Researcher: How does the starting minibinder sit on its target, the sporulation initiation inhibitor protein Soj from the Mycoplasma mycoides group?

Target: MKEQINVISFGGLKGGVGKTTLNLNIAGALALQGRKILVMDFDPQGSITQTLRQSVQQTKDIQGTEKWLLDDITKEKLQKTILKSFIENIDFVPSTSILERQNRQLVLEPNREKRLITNMIRIGENQNLLTSYDHIIIDTNPTFDTIAENVYMACAFRGGVIQVINDDPYSLTGAIKNLKVWKKRYRRWIC

Starting design: MERLRTSNPELDQIRDDAVRRGARLIRLGGRRLRILTLLSEQDAVEVIEVTPDGVRARVYPVDDD

Modelled complex:
């Protein structure tokens, strides 16, 4: 019985082998196996959104991942953020120009790092908005900002983080430290 | 090669697929990538290095320095 969502974040690498290419290859392979995939684009650059929107004709009032960071959002409003891609079994929530503004507004809010997981549980699981998806794949940048905190917290509760990085030793040490910090915060939160 | 496993085989499979696809892309382009995983049931970060020579894994426990 599948009552909990499964949330995996892909982050990291720019240039060459881009995270967009690897993310779409993994999502596509899972979809070809018959898995239902939701891709959430939490990267303000929006590269996955640009790729997946090719079949989406609506250009006005597109709402995206920024709505998943709101307090008191409704199921109906979150459902409007979910778009079908041109790939069978892949739906997505786009990145919009509002995402960076929402990130700035969140810095000052209480419980700012928990908004995504709260909405994923409250609406995604408990109101069955997300329970039909086998995997939720979140694309985010490697910068450790409030958006990334929300993504990592959701992954700590419901799945995991996969980061692709270059072989820069300084970046590796920082990435390991950040993942450890968030795992320790998650542990304190559930105790 | 040995990999850190979880009680969630779907996440383990997604990680392994990411490694396999990364290795293919590296063979085409000749560069190095590291894939870091921290799955919800793990208390360790697994770092998988993909190079033209192969794949290596190292585990960094959360509770170590």
């Amino acid at each position: 019985m599948k009552e909990q969502i499964n949330v995996i974040s892909f982050g990291g690498l720019k240039g060459g082998v881009g995270k967009t290419t690897l993310n779409l290859n993994i999502a596509g392979a899972l979809a070809l196996q018959g898995r239902k995939i939701l891709v959430m684009d939490f990267d303000p650059q929006g590269s996955i959104t640009q790729t997946l929107r090719q079949s989406v004709q609506q250009t006005k009032d597109i709402q995206g991942t920024e709505k998943w960071l709101l307090d008191d959002i409704t199921k109906e409003k979150l459902q409007k953020t979910i778009l079908k891609s041109f790939i069978e079994n892949i739906d997505f929530v786009p990145s919009t120009s509002i995402l960076e503004r929402q990130n700035r507004q969140l810095v000052l809010e209480p419980n700012r790092e928990k908004r995504l997981i709260t909405n994923m549980i409250r609406i995604g699981e408990n109101q069955n908005l997300l329970t039909s998806y086998d995997h939720i794949i979140i694309d985010t940048n490697p910068t450790f900002d409030t958006i990334a905190e929300n993504v990592y917290m959701a992954c700590a509760f419901r799945g995991g983080v996969i980061q692709v990085i270059n072989d820069d030793p300084y970046s590796l040490t920082g990435a390991i430290k950040n993942l450890k910090v968030w795992k320790k915060r998650y542990r304190r939160w559930i105790c | 090669m040995e990999r850190l496993r979880t009680s969630n085989p779907e996440l383990d499979q997604i990680r392994d697929d990411a490694v396999r696809r990364g290795a293919r892309l590296i063979r085409l382009g000749g560069r190095r990538l590291r894939i870091l995983t921290l799955l919800s049931e793990q208390d360790a970060v697994e770092v998988i290095e993909v190079t033209p020579d192969g794949v290596r894994a190292r585990v960094y426990p959360v509770d170590d320095d």

Modeller: Every structure and binding effect described here is computed, not measured. The binder's first strand pairs with a target strand: binder Arg34, Leu36 and Leu38 make backbone hydrogen bonds to target Ile165, Gln163 and Val161. The binder's first helix rests against target Ile8, Phe10, Ile26 and Leu30. Its sheet covers the target helix bearing Leu172, Ile176 and Leu179, and binder Asp43 and Asp63 form salt bridges with target Arg187.

Researcher: The first round changes the binder by Leu33His and Ser40Arg. What happens?

Modeller: The pair is predicted to weaken binding greatly, so the starting design stays. Binder Leu33 lay against target Val17 and Val164, and Ser40 hydrogen-bonded to target Gly159. The variant cannot be placed reliably. A polar ring may suit those valines poorly, but the two changes are not separated here.

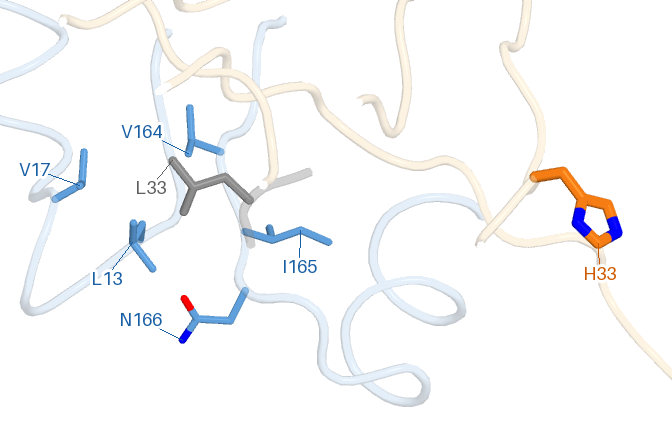
Leu33His laid onto the earlier pose near target Val17 and Val164, with the old side chain gray, the new one orange and target residues blue. Only one of the repeated predictions is pictured each time, with dashes for its possible hydrogen bonds; the discussion ignores those that don't recur across predictions.

Researcher: What about Arg34Tyr, Asp43Glu and Tyr60His?

Modeller: That variant is far inferior by the score and is dropped. Binder Arg34 touched target Ile165, Asp167 and Leu172, Asp43 paired with target Arg187, and Tyr60 met target Ile176. Without a dependable new pose, the contacts cannot show which change matters.

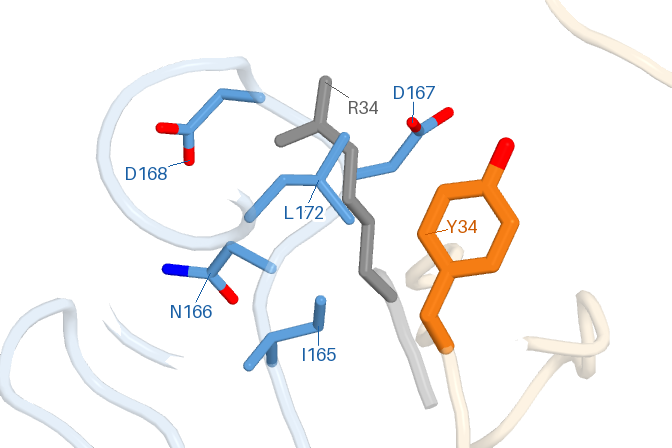
Arg34Tyr beside target Ile165, Asp167 and Leu172.

Researcher: And Arg15Ile with Arg21Asn, in the binder's helix?

Modeller: The modelled interaction gets much weaker, and the starting design remains. Binder Arg15 only grazed target Ile162, while Arg21 lay along target Asn25 and Ile26. Asparagine may be too short to do likewise, though the variant's placement is uncertain and either change could be responsible.

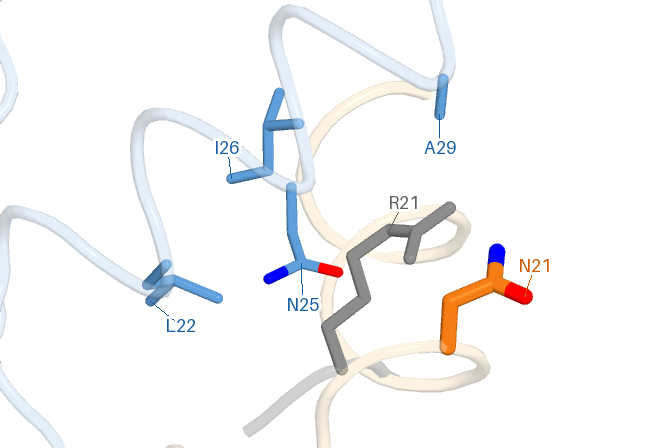
Arg21Asn laid onto the earlier pose, with target Leu22, Asn25 and Ile26.

Researcher: How do Leu36Val, Leu39Phe and Ser40Arg fare?

Modeller: Together they are predicted to strengthen binding, and all three enter the best design so far. Binder Val36 keeps the backbone bond to target Gln163 but gives up leucine's hydrophobic contacts. Phe39 still meets target Gly160 and adds Ile162. Arg40 retains the main-chain pairing with target Gly159 and reaches Phe157, although it approaches the like-charged Arg158. The new packing may outweigh the losses, but no single change can be credited.

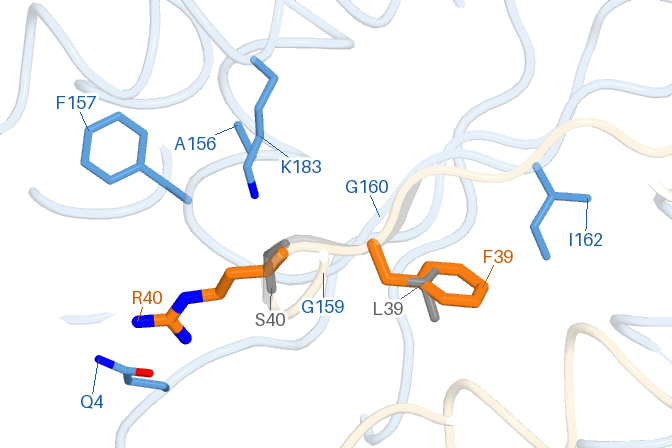
Ser40Arg and Leu39Phe among target Phe157, Gly159, Gly160 and Ile162.

Researcher: On that design, what do Gln13Ser and Arg31Leu do?

Modeller: The result is expected to be a weaker binder, so neither is kept. Binder Gln13 and Arg31 only brushed target Gln33 and Asn166, respectively, and their replacements make no lasting contact. Nearby, binder Arg34 loses a hydrogen bond to target Asn166 while binder Arg32 gains one to target Asp167. These mixed shifts leave the outcome unexplained.

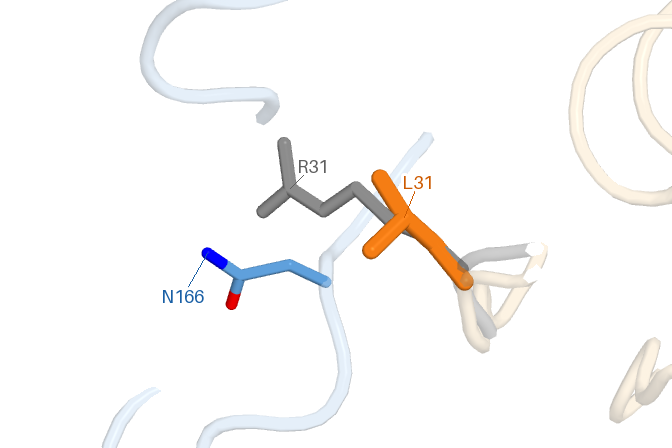
Arg31Leu near target Asn166.

Researcher: And Ile35Val alone?

Modeller: It is inferior by the score, and isoleucine stays. Either side chain merely skims target Ile162 and Gln163, so the contacts do not explain the difference.

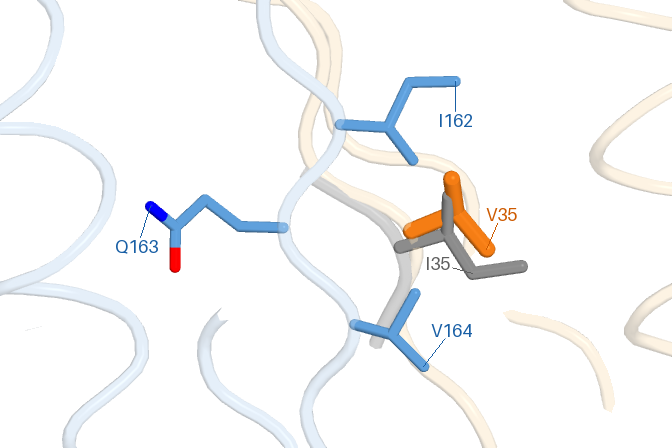
Ile35Val alongside target Ile162, Gln163 and Val164.

Researcher: What comes of Leu11Arg, Ile14Pro and Phe39Trp?

Modeller: They are predicted to weaken binding sharply and are discarded. Binder Leu11 sat against target Ile8, Ile14 against target Leu30 and His135, and Phe39 against target Gly160 and Ile162. No trustworthy pose emerges. A charge on a greasy surface, a proline within a helix and a larger ring are all plausible liabilities.

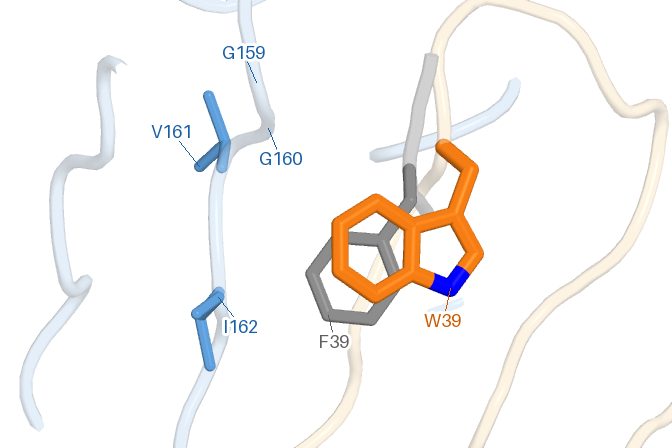
Phe39Trp by target Gly160, Val161 and Ile162.

Researcher: What about Leu38Ala with Arg40Ala?

Modeller: The modelled interaction gets weaker, leaving the best design so far unchanged. Binder Ala38 keeps the backbone bond to target Val161 and still touches Leu179 and Lys183, though it presumably fills less space. Ala40 trades target Phe157 for Ala156 and removes the positive charge near Arg158. Reduced side-chain packing may cost more than that relief brings.

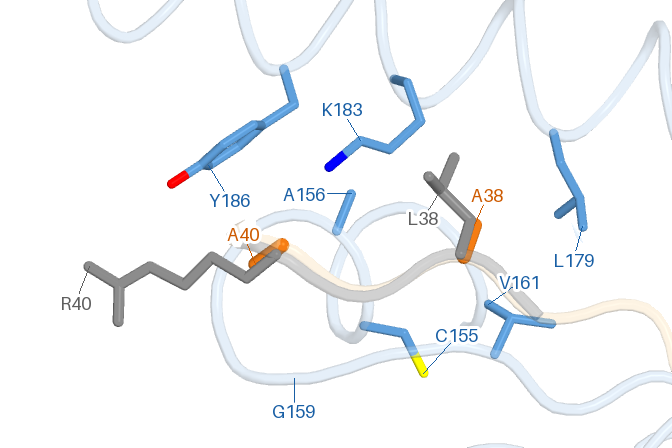
Arg40Ala and Leu38Ala with target Ala156, Val161, Leu179 and Lys183.

Researcher: And Arg15Trp, Arg34Met and Asp43Trp?

Modeller: This is expected to be a much weaker binder and is set aside. Its position on the target is unresolved. Tryptophan cannot reproduce binder Asp43's salt bridge to target Arg187, nor methionine the hydrogen bond from binder Arg34's side chain to target Asn166. Added bulk at binder position 15, near target Ile162, could also contribute.

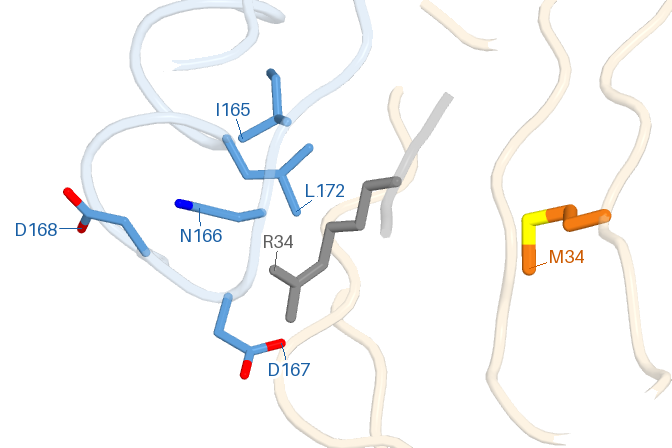
Arg34Met laid onto the earlier pose, near target Ile165, Asn166 and Leu172.

Researcher: What does Arg34Tyr do by itself?

Modeller: It is superior by the score and is carried forward. Binder Tyr34 preserves the backbone bond to target Ile165 and the packing against Ile165 and Leu172, while losing the bond to Asn166. An uncharged ring may suit those hydrophobic neighbours better. The same change was in the second round's rejected trio, so a group's result need not apply to each member.

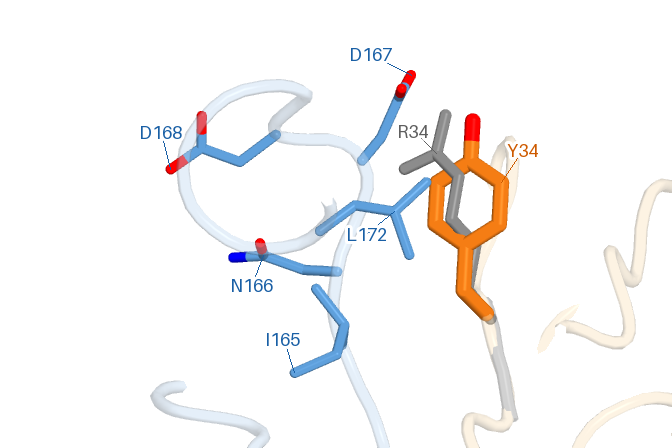
Arg34Tyr with target Ile165, Asn166 and Leu172.

Researcher: How about Arg21Phe, Arg40Ser and Tyr60His?

Modeller: The modelled interaction gets stronger, and this becomes the best design so far. At binder position 21, phenylalanine keeps target Leu22 and exchanges Asn25 and Ile26 for Gly18 and Thr21. The restored Ser40 gives up arginine's bonds to target Gln4 and Phe157, but regains a side-chain bond to the Gly159 backbone and brings no charge near Arg158. His60 touches target Ile176 as tyrosine did. Altered helix packing and less repulsion may both help, but their shares are unknown.

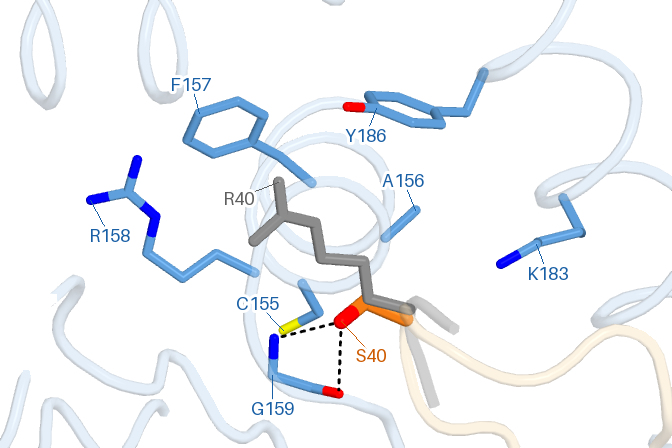
Arg40Ser among target Ala156, Phe157, Arg158 and Gly159.

Researcher: And Leu33His on its own?

Modeller: It is predicted to weaken binding, so leucine stays. Here binder Leu33 only lightly touches target Val164 and Ile165, whereas histidine settles against Ile165 and Asn166. The binder's helix contacts also shift, with its Ile14 losing target Phe10 and Ile26 but gaining His135. A nonpolar residue may be preferable at position 33, which also fits the first round.

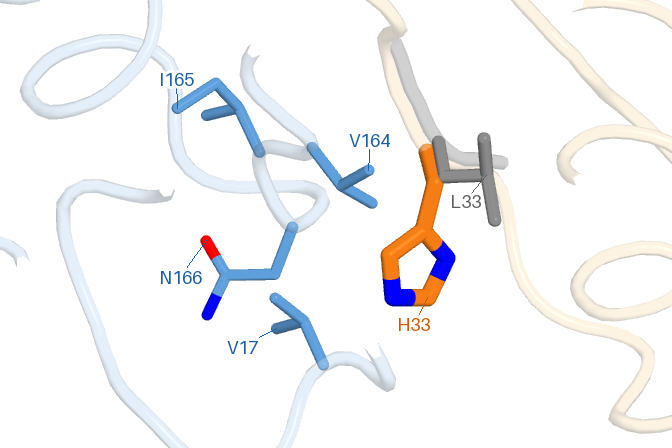
Leu33His near target Val164, Ile165 and Asn166.

Researcher: What follows from His60Arg?

Modeller: The variant is far inferior by the score, and histidine is retained. Binder His60 rested on target Ile176, and with arginine no convincing arrangement is found. Tyrosine and histidine both offer that isoleucine a flat ring. A flexible, positive chain probably fits less well, especially with target Lys177 and Lys180 nearby.

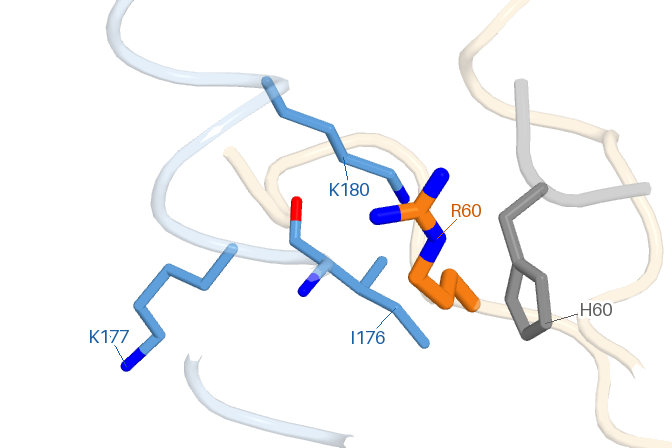
His60Arg laid onto the earlier pose, with target Ile176, Lys177 and Lys180.

Researcher: And Gln13Asn with Gln42Trp?

Modeller: This is expected to be a stronger binder, and both changes are kept. Binder Asn13 has no persistent contact where glutamine grazed target Gln33, and Trp42 makes the same backbone bond to target Lys183 as before. Elsewhere, binder Asp64 gains a salt bridge to target Lys180, and binder Leu11 loses target Asn6. The local contacts do not explain the gain, which may be indirect.

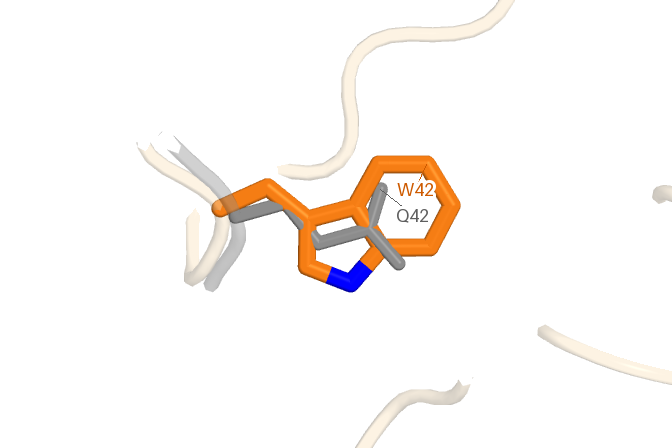
Gln42Trp, with no target residue close enough to be drawn.

Researcher: What do Ile35Met and Ser40Tyr give?

Modeller: They are predicted to weaken binding greatly, and neither is adopted. Binder Ile35 lay against target Val164, and Ser40 fitted beside target Ala156 while bonding to Gly159. The variant has no reliable pose. A rigid ring might crowd that loop where flexible arginine could be accommodated, but methionine may be responsible too.

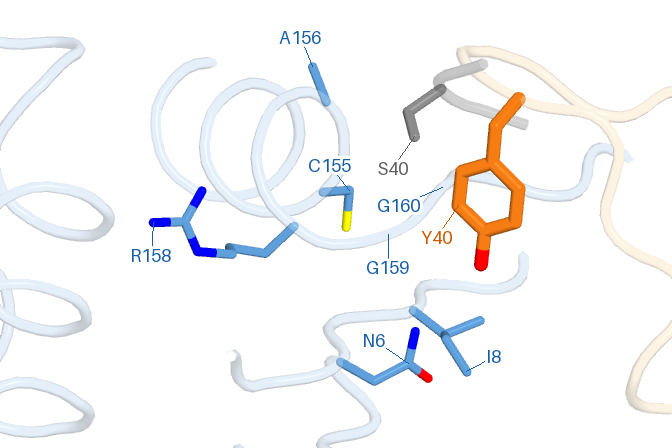
Ser40Tyr near target Ala156, Arg158 and Gly159.

Researcher: Which design comes out best overall?

Modeller: The one from the round that introduces Gln13Asn and Gln42Trp. It also carries Arg21Phe, Arg34Tyr, Leu36Val, Leu39Phe and Tyr60His, with serine back at position 40. It is far superior to the start by the score, and its interface is predicted with confidence.

Final design: MERLRTSNPELDNIRDDAVRFGARLIRLGGRRLYIVTLFSEWDAVEVIEVTPDGVRARVHPVDDD

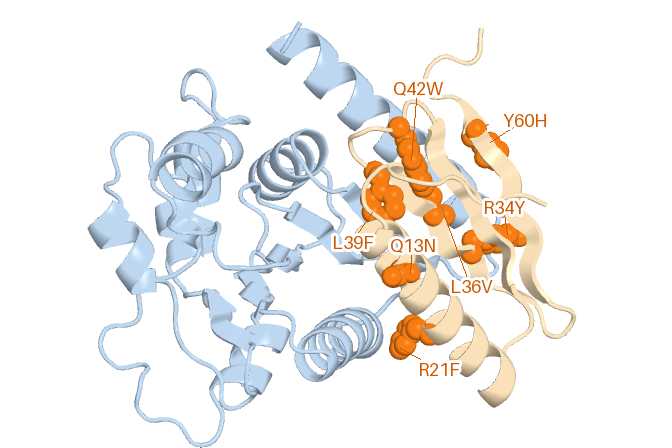
The whole final complex, with the target pale blue, the binder pale orange and side chains that differ from the start as orange spheres.

Researcher: So what does this target want from a binder?

Modeller: The predictions favor a paired strand, with binder positions 34, 36, 38 and 40 bonding through the backbone to target Ile165, Gln163, Val161 and Gly159. Along it, single changes support leucine over histidine at 33, tyrosine over arginine at 34, and isoleucine over valine at 35. Val36, Leu38, Phe39 and a small, hydrogen-bonding Ser40 have support only from combined changes, as do Asn13 and Trp42.

Around that strand, the favored design sets hydrophobic Leu11, Ile14 and Phe21 against target Ile8, Phe10, Leu30 and Leu22, and a ring at position 60 against target Ile176. Its aspartates at 43, 63 and 64 meet target Arg187 and Lys180. The predictions argue clearly against arginine at 60. More tentatively, they discourage charge or proline on the helix's contact face, tyrosine at 40 and removing the acid at 43.